The target is a type I restriction enzyme R protein N-terminal domain-containing protein from Bacteroidota.

Target sequence: MNLPDFEFKIKKENEKYQIFDRIRRTFVALTPEEWVRQNVVNHLIENLAYPANSIANEVSITYNKLKKRCDSIVYDDDFAPIVIAEYKAESVEITQTVFDQASVYNQKLNVPYLLISNGLVHLFCYVDRDNKKLLFFEQIPDYQSLITHRKSIS

Starting minibinder sequence: MSREEELRKKGKEILKKLRESYKKELEKEGEKLTDDDIDYYLNKYHEAVFAAQQGDVGKEDVEKLLKYVEDEELKEEVIKLLEELAEVANE

Here is the predicted structure of the unmutated complex.
Amino acid sequence: MNLPDFEFKIKKENEKYQIFDRIRRTFVALTPEEWVRQNVVNHLIENLAYPANSIANEVSITYNKLKKRCDSIVYDDDFAPIVIAEYKAESVEITQTVFDQASVYNQKLNVPYLLISNGLVHLFCYVDRDNKKLLFFEQIPDYQSLITHRKSIS
Amino acid sequence: MSREEELRKKGKEILKKLRESYKKELEKEGEKLTDDDIDYYLNKYHEAVFAAQQGDVGKEDVEKLLKYVEDEELKEEVIKLLEELAEVANE
């Protein structure tokens, strides 16, 4: 994991590990992908000042009559979705194809930023629809910088 | 200000009221709560507002949201907001 260490509540039940999700306030199955989500979300909150009450995990949407689940959504202070996040297990390489698939969700939700992470690589970009391109940040921005950038392009 | 913008502003005002309401109610039960506990309940409000903006007001989700809210006027403000957001989304 390419993030600071965090302390998590982890338990074993029926031969399977579970991790406490502070956003959903419940224990969930500790899969490789879930491990990445929990570390990235904690990093957003603890190190980048994202408000915990502005993050939703496992939000379902409908796309072309098919139900799709967003891994995380971050809201701005006007209840508008500002970031859609997708997580992959550490073993999954982050490729252009992975990015292209994630951008389908962004088009449906009209969400200006996209985060894709496997815990080792964290790609954060602005979706510039006017110029039909993705503008990548050097690192995940803190929440205030993100809000400021969004207002500058609005 | 468009109706959608007015509703979002009202949503922010209600968020502040909900934060204070959750804090007050949980303190009455004899336990001090962390900001994380209050943030959990406020997450339910954020999820409900987002769903309503998509035209989806689930009655079960509204019941979960209001579980610890005793202020009947605040409950009605929340319900009215979610219904109005869903109306705008379905127009």

Every structure and binding outcome here is a computed prediction, and none has been measured in an assay.

## Position 15

How does changing the binder's leucine 15 to serine affect predicted binding? Negatively, most likely. The starting design, our first baseline, has no reliable placement on the target, and neither does this mutant, so contacts offer no explanation. Serine is less hydrophobic than leucine and may support the binder's first helix less well.

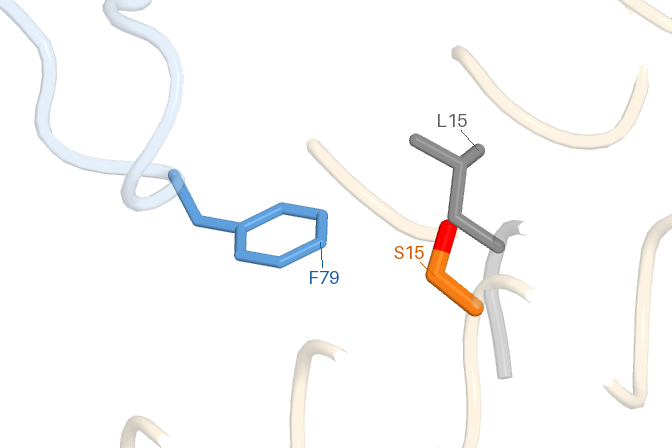
Leucine 15 to serine, with the old side chain in gray, the new one in orange and target Phe79 in blue. Only one of the repeated predictions is pictured each time, with dashes for its possible hydrogen bonds; the description keeps to bonds found in a majority of the models.

## Position 12

True or false: lysine 12 to tyrosine would favor binding. False; it is predicted to disfavor it. The first helix trades a positive charge for an aromatic ring, but the pose remains too uncertain to show why that hurts.

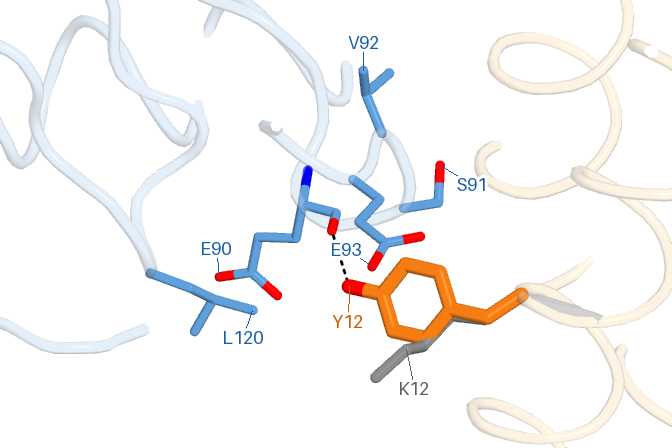
Lysine 12 to tyrosine, with the old binder laid onto the new pose beside target Glu90, Val92, Glu93 and Leu120.

## Positions 39 and 43

Would aspartate 39 to arginine, with asparagine 43 to alanine, be a step backward? Yes, predicted binding worsens. The pair reverses a charge and removes an amide in the second helix. With no dependable pose, neither substitution can be singled out.

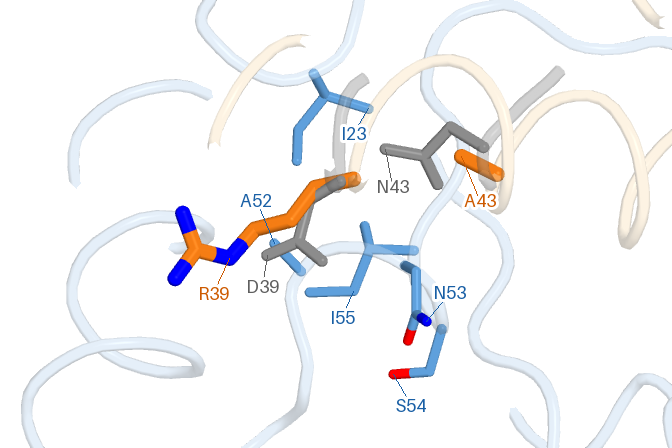
Aspartate 39 to arginine and asparagine 43 to alanine, with target Ile23, Ala52, Asn53, Ser54 and Ile55.

## Position 41

Will tyrosine 41 to isoleucine let the binder engage the target more strongly? No, less strongly, by prediction. Isoleucine lacks the ring and hydroxyl and is less suited to a helix, but the binder's placement is still too unsettled to reveal a cause.

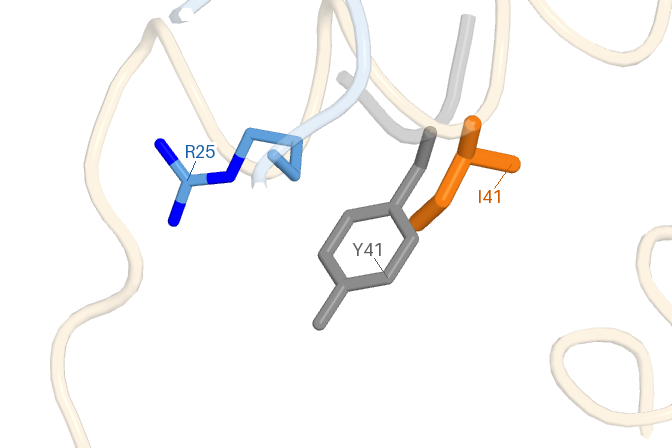
Tyrosine 41 to isoleucine, with target Arg25.

## Positions 43 and 50

Does predicted binding survive asparagine 43 to leucine and phenylalanine 50 to leucine intact? No, it weakens. The second helix loses an amide and an aromatic ring, and again there are no trustworthy contacts to interpret. The starting design remains the baseline.

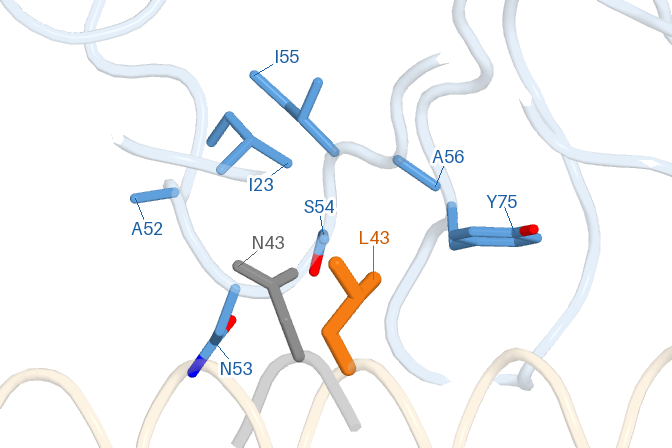
Asparagine 43 to leucine, with target Ile23, Ala52 through Ala56, and Tyr75.

## Position 46

What does histidine 46 to tyrosine do to predicted affinity? It raises it greatly. A credible pose appears, with the binder's second helix setting Tyr46 against the target's Asn53, Tyr75 and Phe79. These come from a helix, a strand and a loop, and the larger, more hydrophobic ring probably spans them better than histidine can. This mutant becomes the baseline.

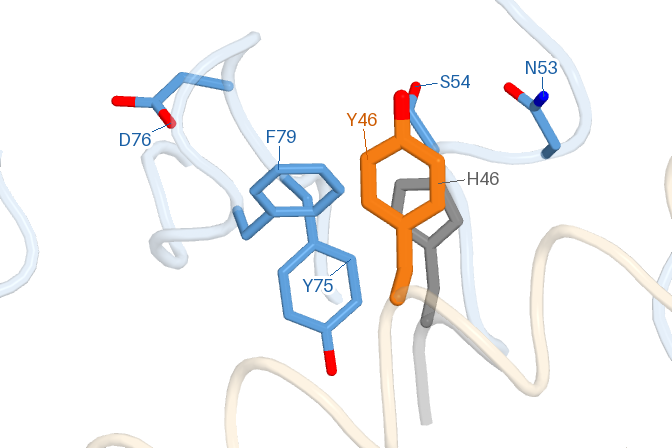
Histidine 46 to tyrosine, with target Asn53, Ser54, Tyr75, Asp76 and Phe79.

## Position 45

What impact does tyrosine 45 to methionine have on predicted binding? A negligible one, most likely. Binder Tyr45 rests against target Phe79, which methionine only grazes. Meanwhile binder Arg8 gains a salt bridge to target Asp78, perhaps offsetting the loss. The baseline keeps Tyr45.

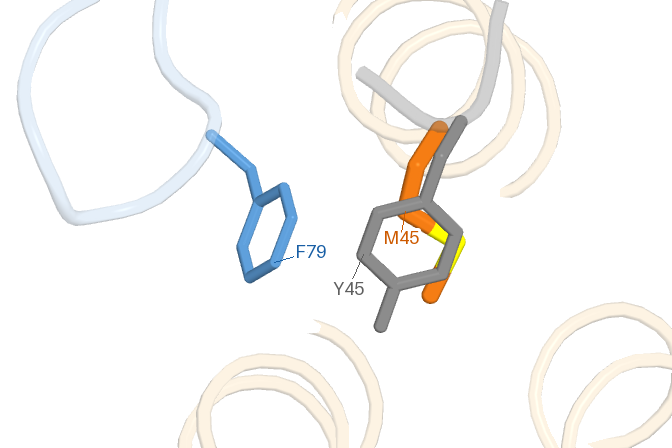
Tyrosine 45 to methionine, with target Phe79.

## Positions 4 and 46

True or false: glutamate 4 to leucine, with tyrosine 46 to histidine, would favor binding. False; the prediction is weaker binding. Position 4 makes no lasting target contact with either residue. His46 still meets the target's Asn53, Tyr75 and Phe79 and adds a hydrogen bond to the Asn53 backbone. Binder Asp39 and Gln53 also gain hydrogen bonds, to target Asn53 and the Phe79 backbone respectively.

The contacts alone do not explain the decline. Since tyrosine by itself outperformed histidine earlier, the smaller ring is the likelier cause.

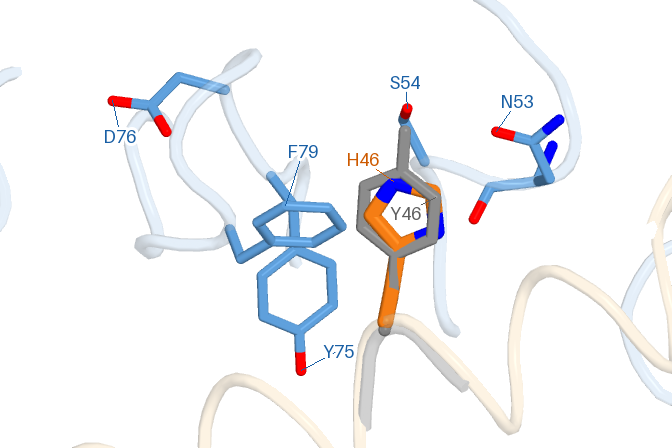
Tyrosine 46 to histidine, with target Asn53, Ser54, Tyr75, Asp76 and Phe79.

## Positions 25 and 50

Would glutamate 25 to lysine and phenylalanine 50 to tyrosine set the binder back? No, the prediction is more like standing still. Binder position 25 has no persistent contact either way. Like Phe50, Tyr50 lies against the target's Ile61, Tyr75 and Pro81, and it adds a hydrogen bond to the Thr62 backbone. However, both it and binder Gln54 lose touch with target Tyr63. These gains and losses may cancel, and neither substitution is kept.

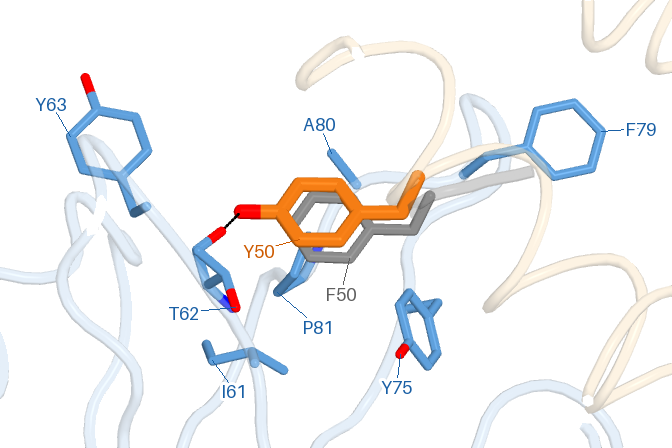
Phenylalanine 50 to tyrosine, with target Ile61, Thr62, Tyr63, Tyr75, Phe79 and Pro81.

## Position 40

Will tyrosine 40 to aspartate give a firmer hold on the target? No, a far weaker one is predicted. Binder Tyr40 lies along target Arg24 and Arg25, whereas aspartate reaches only Arg25. Binder Asp36 also loses its salt bridge to target Arg22, and binder Gln54 parts from target Tyr63. An acid might seem a natural partner for arginines, but these appear to prefer a broad ring to lie against.

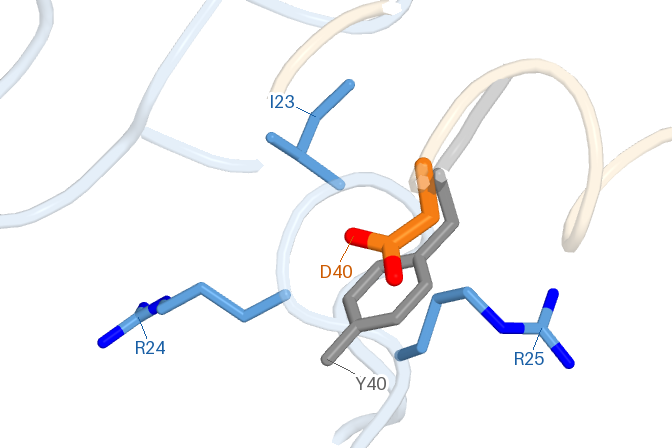
Tyrosine 40 to aspartate, with target Ile23, Arg24 and Arg25.

## Position 41 again

Does binding come through tyrosine 41 to tryptophan intact? No, it is predicted to weaken. Both rings merely brush target Arg25, so the contacts do not account for the difference. Isoleucine also fared worse here, which suggests that tyrosine's shape or hydroxyl matters.

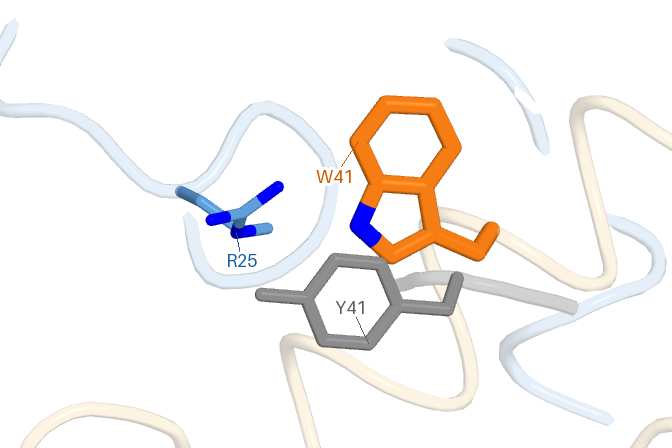
Tyrosine 41 to tryptophan, with target Arg25.

## Positions 11 and 39

What do glycine 11 to alanine and aspartate 39 to asparagine do to affinity? They are predicted to raise it. Where Gly11 only skims target Phe79, alanine's methyl group settles against it, and alanine may also steady the first helix. Asn39 keeps aspartate's contacts with target Ala52 and Asn53 while shedding the charge. Either substitution could be responsible, and both enter the baseline.

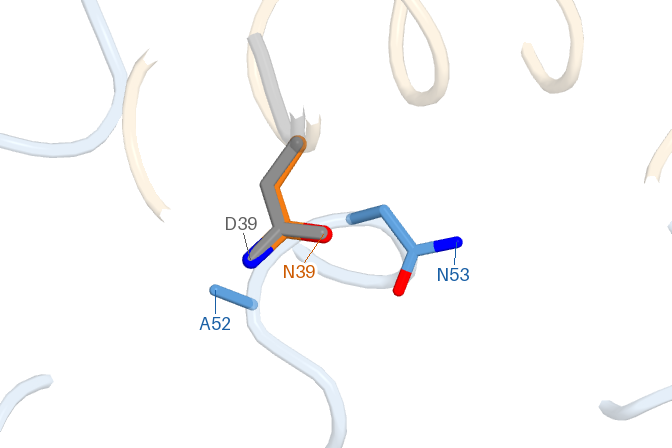
Aspartate 39 to asparagine, with target Ala52 and Asn53.

## Positions 46 and 50

How would you describe the effect of tyrosine 46 to arginine with phenylalanine 50 to arginine? Strongly negative for predicted binding. Position 46 keeps target Phe79 but loses Asn53 and Tyr75, while position 50 keeps target Tyr75 but loses Tyr63 and Pro81. The pose shifts, and binder Leu42 and Asn43 lose their packing and backbone hydrogen bond, respectively, with target Asn53. Flexible, charged side chains probably suit this largely aromatic surface poorly, though their separate effects are unknown.

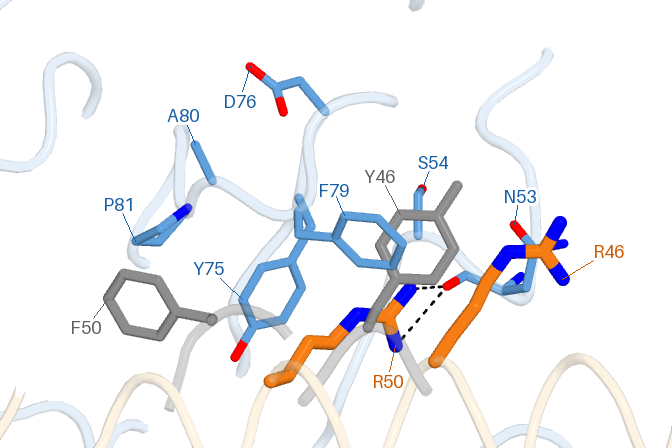
Tyrosine 46 to arginine and phenylalanine 50 to arginine, with target Asn53, Tyr75, Phe79 and Pro81.

## Position 43

True or false: asparagine 43 to glycine would favor binding. True, according to the prediction. Binder Asn43 sits against target Asn53 and hydrogen bonds to the backbones of Asn53 and Ile55, whereas glycine keeps only a faint touch with Asn53.

Those losses do not explain a gain. Removing the side chain may let the helix seat more comfortably, but alanine and leucine were tried here only alongside other substitutions, so they cannot settle the question. Gly43 joins the baseline.

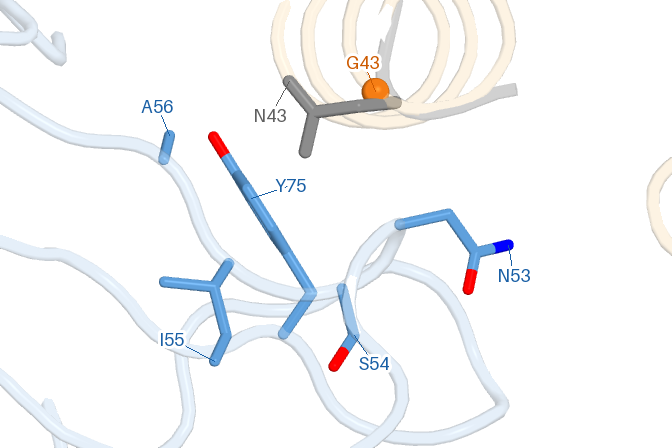
Asparagine 43 to glycine, with target Asn53, Ser54, Ile55, Ala56 and Tyr75.

## Position 47

Would glutamate 47 to arginine be a step backward? No, predicted binding stays about level. Both side chains lean on target Tyr75, suggesting that this contact depends on their carbon stems more than their charge. The baseline retains Glu47.

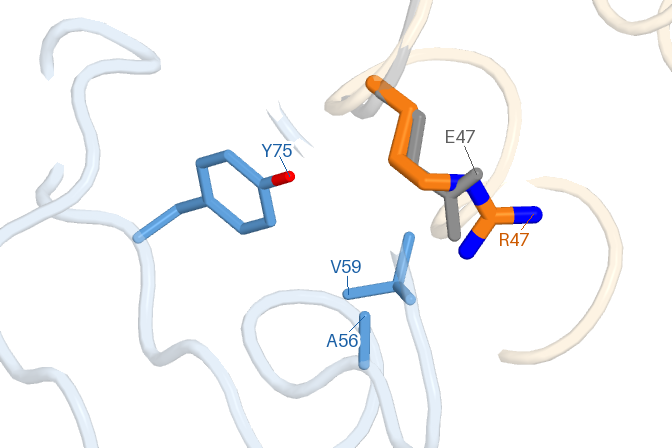
Glutamate 47 to arginine, with target Ala56, Val59 and Tyr75.

## Positions 12 and 46

Will lysine 12 to tyrosine and tyrosine 46 to glutamine strengthen engagement? No, it is predicted to be much weaker. In the baseline, Lys12 forms a salt bridge with target Asp78 and touches Phe79, while Tyr46 contacts the target's Asn53, Ser54, Tyr75 and Phe79. The mutant has no reliable pose at all. Losing the charge and losing the central ring could both contribute.

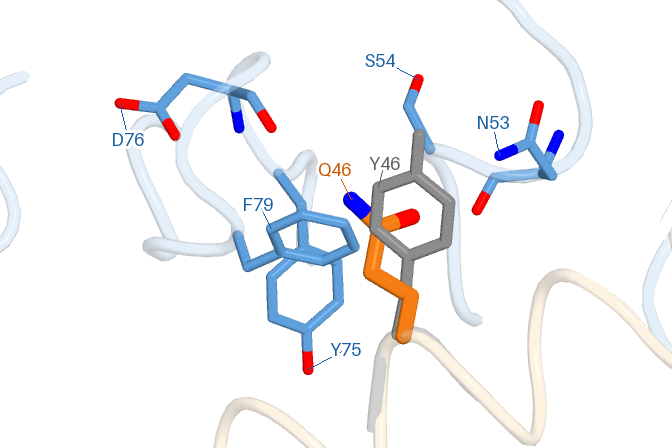
Tyrosine 46 to glutamine, with target Asn53, Ser54, Tyr75, Asp76 and Phe79.

## Position 11

Does predicted binding survive alanine 11 to valine intact? No, it weakens sharply. Valine still contacts target Phe79, but the pose shifts. Binder Phe50 gains contact with target Phe79, binder Gln53 hydrogen bonds to that residue's backbone, and binder Gln54 meets target Ile61. Meanwhile binder Asp36 and Asp37 lose their salt bridges to target Arg22 and Arg25. The branched side chain may be too bulky here, tilting the binder away from the arginines.

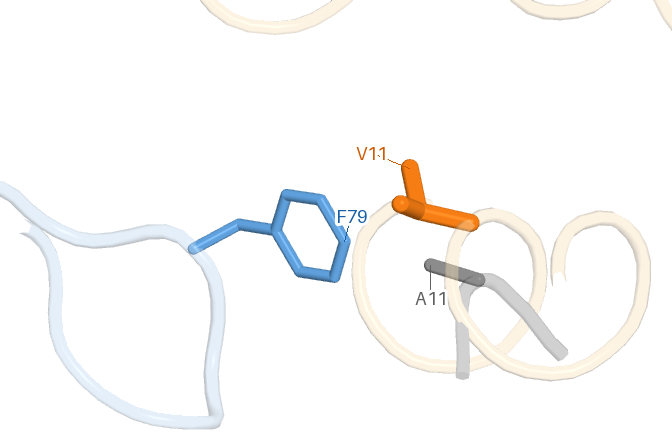
Alanine 11 to valine, with target Phe79.

## What the predictions favor

The best design carries histidine 46 to tyrosine, glycine 11 to alanine, aspartate 39 to asparagine and asparagine 43 to glycine. It has a confidently modelled interface and far better predicted binding than the start.

Final sequence: MSREEELRKKAKEILKKLRESYKKELEKEGEKLTDDDINYYLGKYYEAVFAAQQGDVGKEDVEKLLKYVEDEELKEEVIKLLEELAEVANE

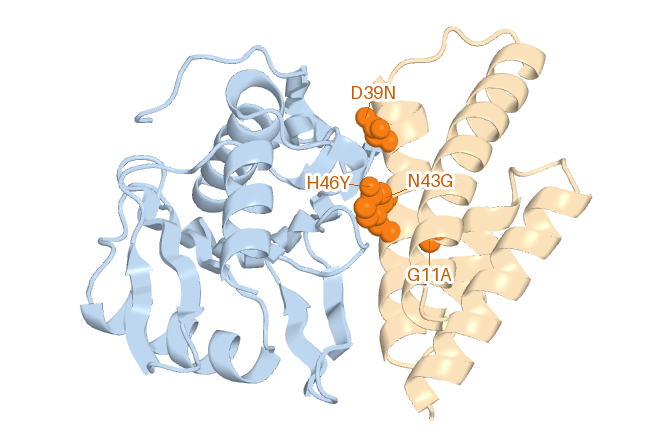
The final complex, with the target in pale blue, the binder in pale orange and the side chains that differ from the start as orange spheres.

The predictions favor aromatic rings at the center of the interface. Binder Tyr46 spans the target's Asn53, Ser54, Tyr75 and Phe79, and binder Phe50 covers its Tyr63, Tyr75 and Pro81, with tyrosine apparently tolerated at 50. The binder's Ala11, Lys12, Leu15, Tyr45 and Val49 surround target Phe79, and Lys12 also pairs with target Asp78.

At the target's arginines, the favored arrangement combines rings and acids. Binder Tyr40 lies along Arg24 and Arg25, Tyr41 hydrogen bonds to Arg25, and Asp36 and Asp37 form salt bridges with Arg22 and Arg25. Near target Asn53, glycine is preferred to asparagine at binder position 43, and a neutral Asn39 fits. Positions 45 and 47 are more forgiving.

The predictions argue against replacing Tyr46 with smaller or more polar residues, putting arginines at both 46 and 50, trading Tyr40 for an acid, placing isoleucine or tryptophan at 41, and enlarging Ala11 to valine.